# Design review: a nanobody against an Acidobacteriota DUF3592 domain-containing protein

Target sequence: MNILNYFRRKKVDDQATQRARLLAGGRITEGRIIDITTDANGALTNIFYTYQAGGVDYESSQMLDTEQQQRLTNFVLGTTVTVRFDPRQPGNSIVV

Starting nanobody, numbered sequentially along the chain: EVQLVESGGGLVQAGGSLRLSCVASGITIENRLMAWYRQPPGNERDWVATIYGDLTSYADSVKGRFTVSRDNAKNTLYLQMNSLEPEDTATYYCWDLKHNIWGQGTLVTVSS

Structure prediction before any mutation:
């Protein structure tokens, strides 16, 4: 394994670990979908959301995963979503 | 040219019902994610309901009172609004996700 492949694999594993950590133990707040993108068939692919943590406004984005795609009508513009964030780095968040 | 045209709004007393229509042209609404939004006077546009195939979702404020549906033969999206309250007063818009297109809106006024 060369060093570039090692860092790529470690980064991917760290991202999956961070999502699992935030789902299990991140602080919870309410967020709102402020923008979306679609594929050529009109299906939602990415969501952009805002939330507040500690009186500060944050904006972030994510691609919908396979489970979220089963609930995609919950993620259109203006919908309220559950956001989990890292209280030590509140810009680090996910949508549940 | 893709167009969405809402109709069916009007003045209704609290407790009443209305059915809104959104006629689409230039697209086929079958198998599309479409939604209803509303803009109360002096406020921002709020999400109301979404439909995609058999999947529907509703804002908490309208659950159990409003029903979104479609008639593919008429290329028309509907919003059945029951048990209307003064807080439902707004201009109602339909929206097509794929083209990010809005209709011109239809006004619903609910008097107490």
């Amino acid at each position: 394994m060369n060093i570039l492949n090692y860092f790529r694999r470690k980064k991917v594993d760290d991202q999956a670990t961070q999502r699992a950590r935030l789902l299990a133990g991140g602080r919870i707040t309410e967020g709102r979908i402020i923008d979306i993108t679609t594929d050529a068939n009109g299906a939602l692919t990415n969501i952009f959301y805002t939330y507040q943590a500690g009186g500060v406004d944050y904006e972030s984005s994510q691609m919908l995963d396979t489970e979220q795609q089963q609930r995609l009508t919950n993620f259109v513009l203006g919908t309220t979503v559950t956001v989990r964030f890292d209280p030590r780095q509140p810009g680090n968040s996910i949508v549940v | 040219e893709v167009q969405l045209v809402e109709s069916g709004g009007g003045l209704v007393q609290a407790g009443g019902s209305l059915r809104l229509s959104c006629v689409a042209s230039g697209i086929t609404i079958e198998n599309r994610l479409m939604a209803w939004y509303r803009q109360p006077p002096g406020n921002e546009r709020d999400w109301v309901a979404t439909i995609y195939g058999d999947l529907t979702s509703y804002a908490d404020s309208v659950k159990g009172r409003f029903t979104v549906s479609r008639d593919n033969a008429k290329n028309t999206l509907y919003l059945q609004m029951n048990s209307l309250e003064p807080e439902d007063t707004a201009t109602y818009y339909c929206w097509d996700l794929k083209h990010n297109i809005w209709g011109q809106g239809t006004l619903v006024t609910v008097s107490s």

All structures and effects on binding described here come from computation, not experiment.

## CDR2 position 57

The first variant made the edit S57N in the nanobody's CDR2, and the predicted effect was positive. The starting design had no reliable placement on the target. With the edit, Asn57 packed against target Thr73 and hydrogen-bonded to its backbone and to Asn74, both helical residues. Asparagine reaches farther than serine and carries separate donor and acceptor groups, which probably suited these neighbouring polar partners. This variant became the incumbent, the design on which further edits were made and judged.

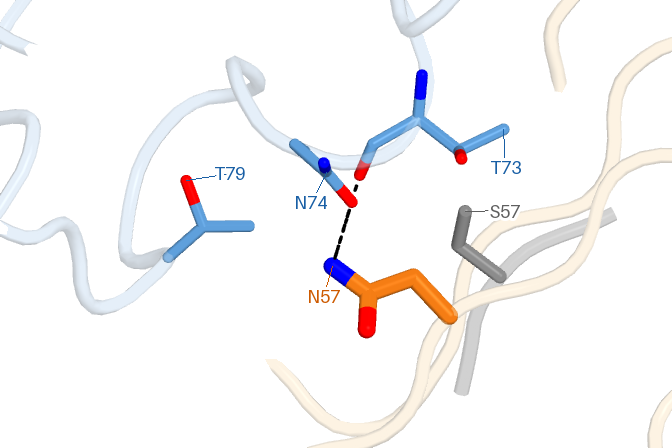
S57N near target Thr73, Asn74 and Thr79, with the old side chain gray, the new one orange and target residues blue. Throughout, dashed lines are the polar contacts of just the one model drawn; the discussion ignores those that don't recur across predictions.

N57G made the nanobody far less likely to bind than the incumbent, by the model. Glycine removed the side chain that had met target Thr73 and Asn74, and the complex could no longer be predicted with confidence. Extra backbone flexibility may have added to the cost.

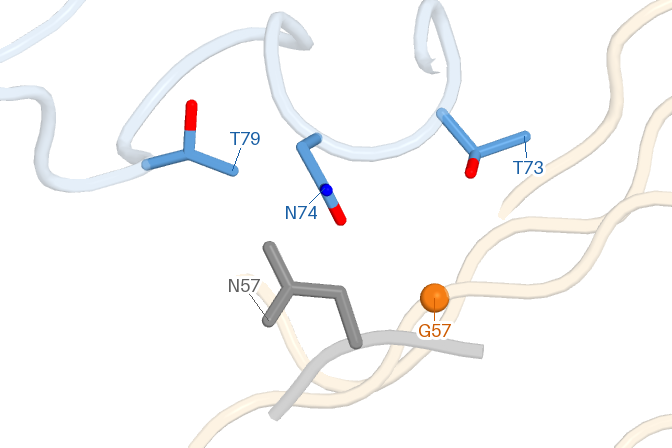
N57G beside target Thr73, Asn74 and Thr79.

The predicted effect of N57L was strongly negative. Leucine is close to asparagine in size, but its side chain cannot form hydrogen bonds to target Thr73 or Asn74. No dependable pose emerged, suggesting that filling the space was not enough and that polarity mattered here.

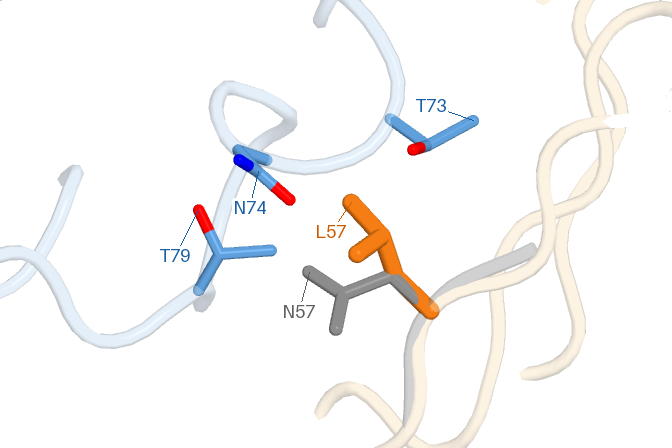
N57L laid onto the incumbent's pose, with target Thr73, Asn74 and Thr79.

## CDR1 position 33 and the CDR2 backbone

With L33P in CDR1, the model rated binding far less likely. The incumbent's Leu33 lay against target Leu72 and Val76, a natural match of hydrophobic side chains, whereas the variant had no settled position. Proline is shorter, restricts the backbone and lacks an amide hydrogen, so either lost packing or a distorted local fold could have been responsible.

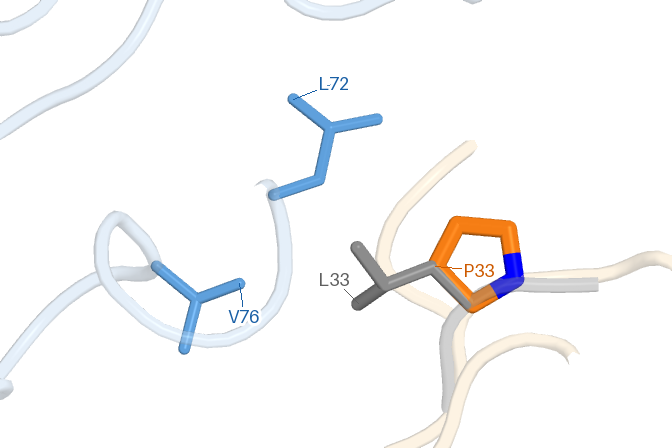
L33P superimposed on the incumbent's pose, with target Leu72 and Val76.

The next variant combined L55P and N57S in CDR2, with a large negative predicted effect. Binder Leu55 had only grazed target Gln70, Arg71 and Thr73, while Asn57 had supplied hydrogen bonds to Thr73 and Asn74. The variant could not be placed reliably. Since the starting design also carried Ser57 and had the same problem, the proline's own contribution was unclear.

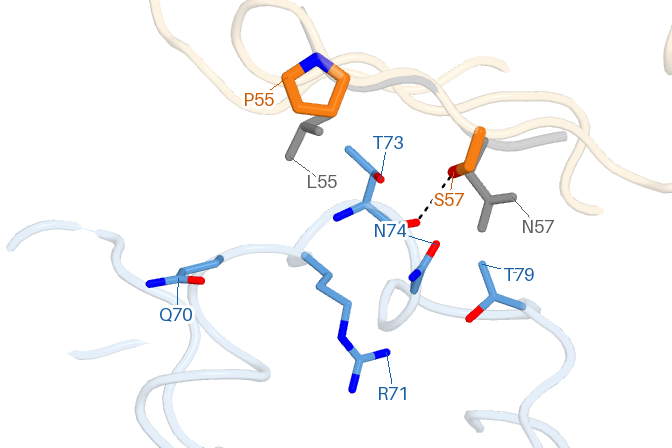
L55P and N57S with target Gln70, Arg71, Thr73, Asn74 and Thr79.

Pairing T50G with N57P, also in CDR2, left the nanobody much less likely to bind in the model. Binder Thr50 had rested against target Thr73 and Val76, and glycine removed that side chain. Proline meanwhile took away the amide of Asn57 and constrained the backbone. Both edits affected residues facing target Thr73, and either might explain why no convincing complex remained.

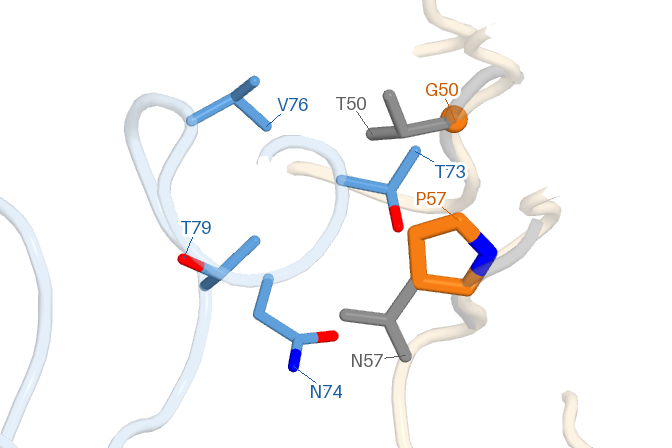
T50G and N57P laid onto the incumbent's pose, with target Thr73, Asn74, Val76 and Thr79.

## CDR3 position 97

L55V in CDR2 and L97F in CDR3 together had a strongly negative predicted effect. Both binder leucines had made only glancing contact: Leu55 with target Gln70, Arg71 and Thr73, and Leu97 with Ile36, Thr38 and Gly42. Valine branches closer to the backbone, and phenylalanine adds a rigid ring that may have been hard to accommodate. The pose became uncertain, but such light contacts did not show why, or which edit was responsible.

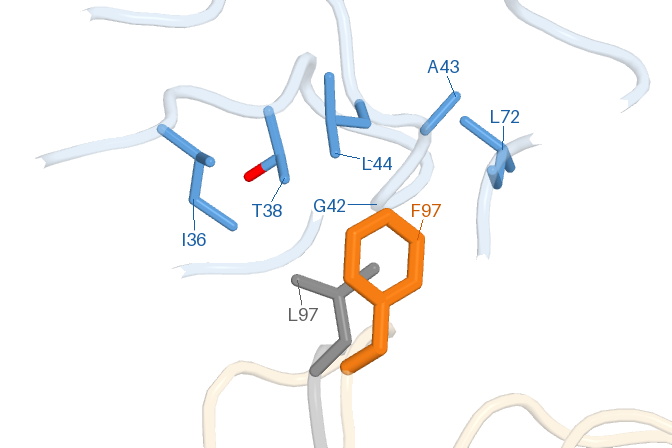
L97F among target Ile36, Thr38, Gly42, Ala43, Leu44 and Leu72.

L97V alone was far less likely to bind, according to the model. It kept the position hydrophobic but shortened a side chain that had only just reached target Ile36, Thr38 and Gly42, and no trustworthy pose was found. The contacts hardly explained so large a loss. Leucine's particular shape may have mattered, either for reach or for the conformation of CDR3.

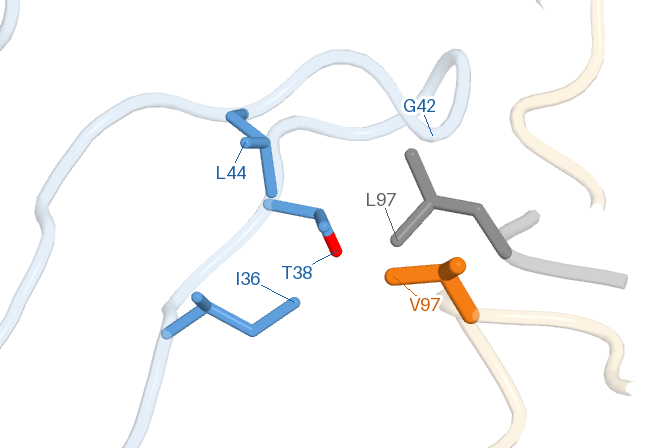
L97V near target Ile36, Thr38, Gly42 and Leu44.

## CDR2 against target Leu72, Thr73 and Asn74

For Y52V in CDR2, the predicted effect was sharply negative. Binder Tyr52 had packed against target Leu72, and with valine there the model could not settle on a complex. An aromatic ring offers a leucine a broad surface well away from the backbone. Valine, although hydrophobic, was probably too short to replace it.

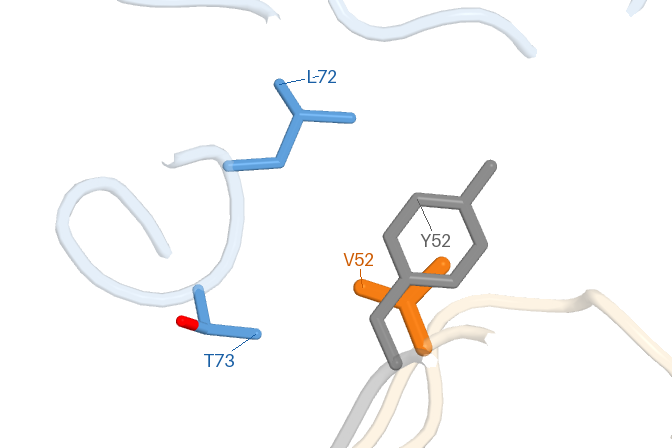
Y52V beside target Leu72 and Thr73.

A variant carrying both Y52V and L55F was also much less likely to bind than the incumbent, by the model. It removed the ring that met target Leu72 and introduced another at binder position 55, where leucine had skimmed Gln70, Arg71 and Thr73. Its placement was again unreliable, so a ring at this nearby position apparently could not stand in for the one at 52.

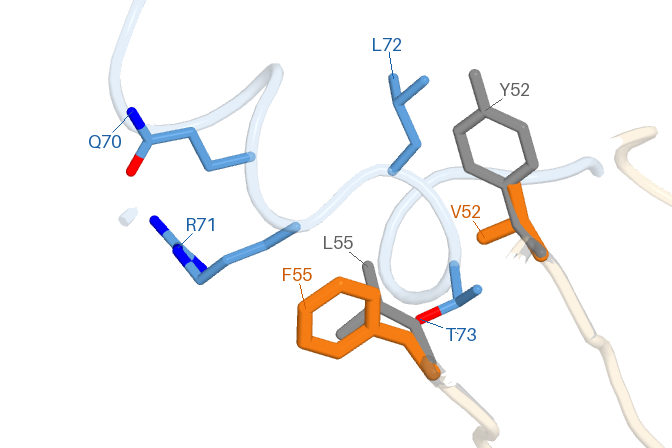
Y52V and L55F overlaid on the incumbent's pose, with target Gln70, Arg71, Leu72 and Thr73.

N57D produced a large negative effect on predicted binding. Aspartate nearly preserves the shape of asparagine, but replaces the donating amide with a charged group that only accepts hydrogen bonds. The contacts with target Thr73 and Asn74 gave way to an unresolved pose. If Asn57 had been donating to the backbone carbonyl of Thr73, aspartate could not have kept that bond, and burying its charge may have cost more still.

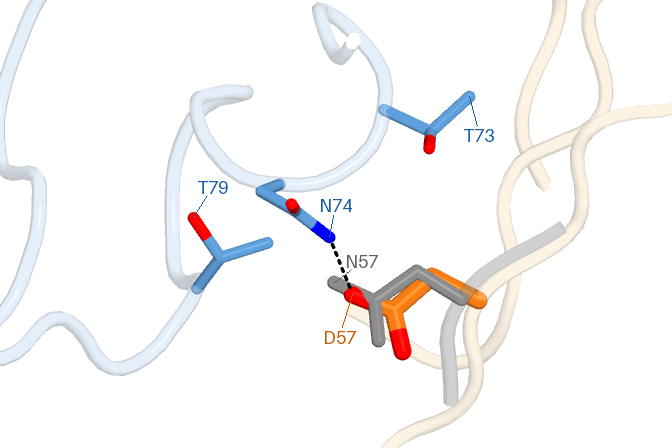
N57D with target Thr73, Asn74 and Thr79.

The adjacent CDR2 edits T50L and I51L made modelled binding far less likely. Binder Thr50 had packed against target Thr73 and Val76, while Ile51 had merely brushed Thr73. The variant yielded no credible pose. The larger Leu50 might have crowded the interface, or the altered branching at 51 might have shifted the loop, but the two effects could not be separated.

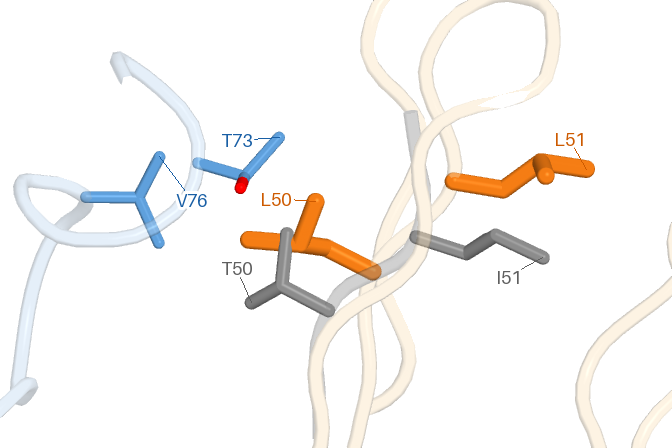
T50L and I51L near target Thr73 and Val76.

## CDR1 position 32

R32H in CDR1 made the nanobody more likely to bind, by the model. Neither Arg32 nor His32 kept a steady contact with the target, so the contacts did not explain the gain. Replacing a long, positive side chain with a compact, mostly neutral one may have acted indirectly, through charge or through the loop bearing Leu33. The incumbent now carried R32H and S57N.

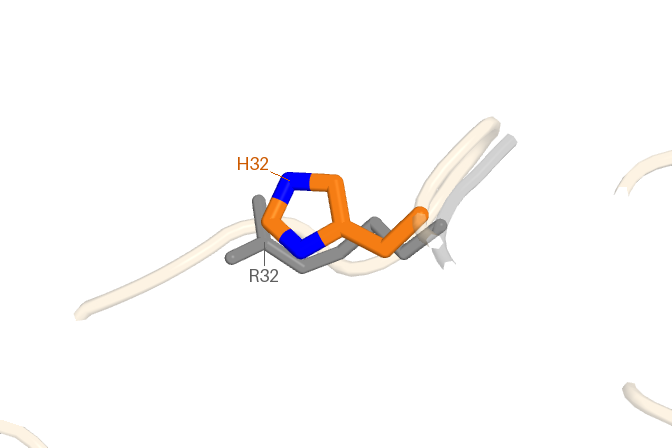
R32H in the nanobody, with no target residue close enough to be drawn.

## CDR2 around target Thr73

Applied to this incumbent, N57S had a negative predicted effect. The complex nevertheless kept a defined pose, with Ser57 packing against target Thr73 and hydrogen-bonding to Thr73 and Asn74. The bond that Asn57 made to the Thr73 backbone was missing, which may explain asparagine's advantage. This variant differed from the starting design only by His32, suggesting that histidine helped to establish the pose even without Asn57.

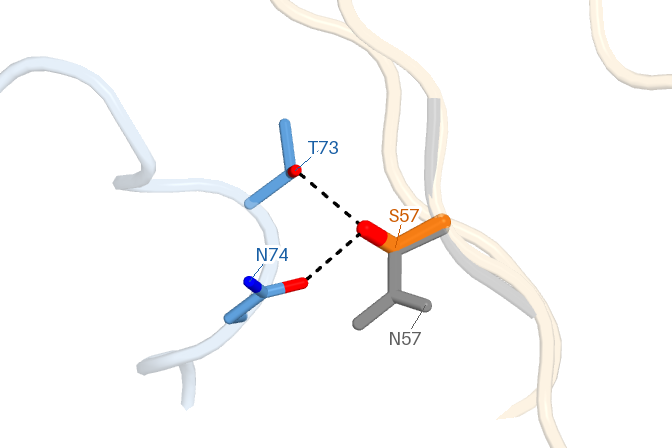
N57S beside target Thr73 and Asn74.

N57L, now in the presence of His32, again made binding far less likely in the model. The hydrogen-bonding group facing target Thr73 and Asn74 was gone, as was any reliable placement. Serine had held a pose in this same background, which supported the inference that position 57 needed polarity more than bulk.

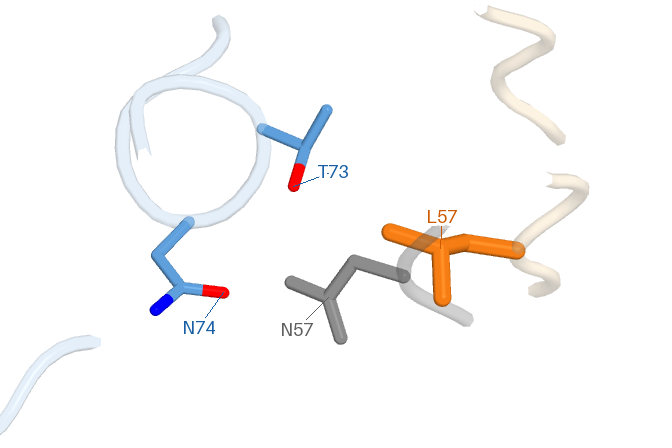
N57L laid onto the incumbent's pose, with target Thr73 and Asn74.

Y52W and L55D were made together in CDR2, and their predicted effect was positive. Where binder Tyr52 had packed against target Leu72 alone, the larger Trp52 also covered Gln70. Binder Leu55 had lightly touched the target from Gln70 through Thr73, whereas Asp55 packed against Thr73 and hydrogen-bonded to it. A wider ring and an acceptor suited to threonine's hydroxyl were both plausible gains, but neither edit was tested alone. Both were kept.

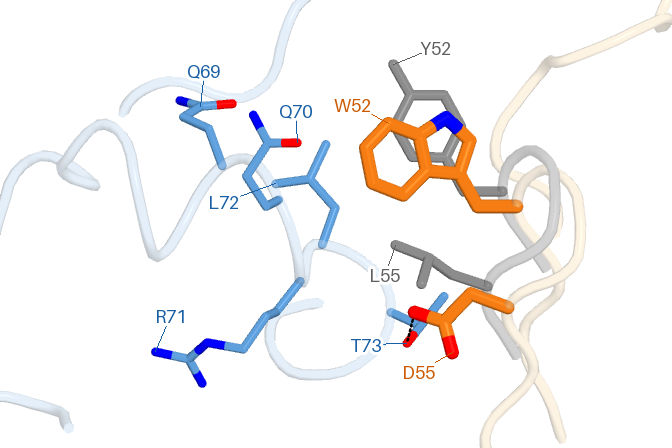
Y52W and L55D with target Gln69, Gln70, Arg71, Leu72 and Thr73.

## The whole interface

The best design carried R32H, Y52W, L55D and S57N. By the model it was far more likely to bind than the starting nanobody, although confidence in its predicted interface was only moderate.

Final sequence: EVQLVESGGGLVQAGGSLRLSCVASGITIENHLMAWYRQPPGNERDWVATIWGDDTNYADSVKGRFTVSRDNAKNTLYLQMNSLEPEDTATYYCWDLKHNIWGQGTLVTVSS

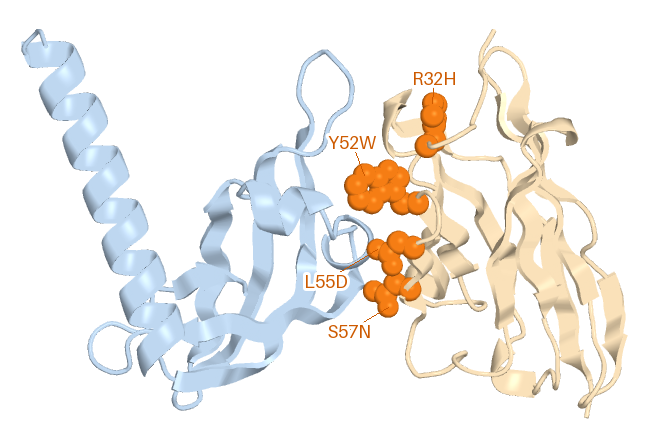
The final complex, with the target pale blue, the nanobody pale orange and the side chains changed by R32H, Y52W, L55D and S57N as orange spheres.

The predictions favored a polar CDR2 surface around target Thr73 and Asn74. Binder Thr50, Asp55 and Asn57 all packed against Thr73, with the latter two adding hydrogen bonds. The evidence was clearest for a neutral amide at 57: serine was a poorer substitute, and glycine, leucine and aspartate were strongly disfavored.

Beside this polar patch, the predictions favored broad hydrophobic contact, with binder Leu33 against target Leu72 and Val76 and a large aromatic at 52 against Leu72. Trp52 and Asp55 were supported only as a pair. In CDR3, leucine was preferred to valine at 97, and in the final complex it packed against target Leu44. Histidine was preferred to arginine at 32 despite having no steady contact.

Several unedited binder aromatics completed the modelled interface, so their tolerance for change remained unknown. Trp95 in CDR3 met target Ile36 and Val76. In the framework, Trp47 lay against target Val76, Gly78 and Thr79, while Tyr37 packed against Leu77 and hydrogen-bonded to its backbone.

The predictions argued against shortening positions 52 or 97 to valine, placing proline at 33, or giving up the amide at 57. Glycine or leucine at 50, leucine at 51, phenylalanine at 97, and proline, valine or phenylalanine at 55 appeared only in disfavored pairs of edits, so the case against each was less certain.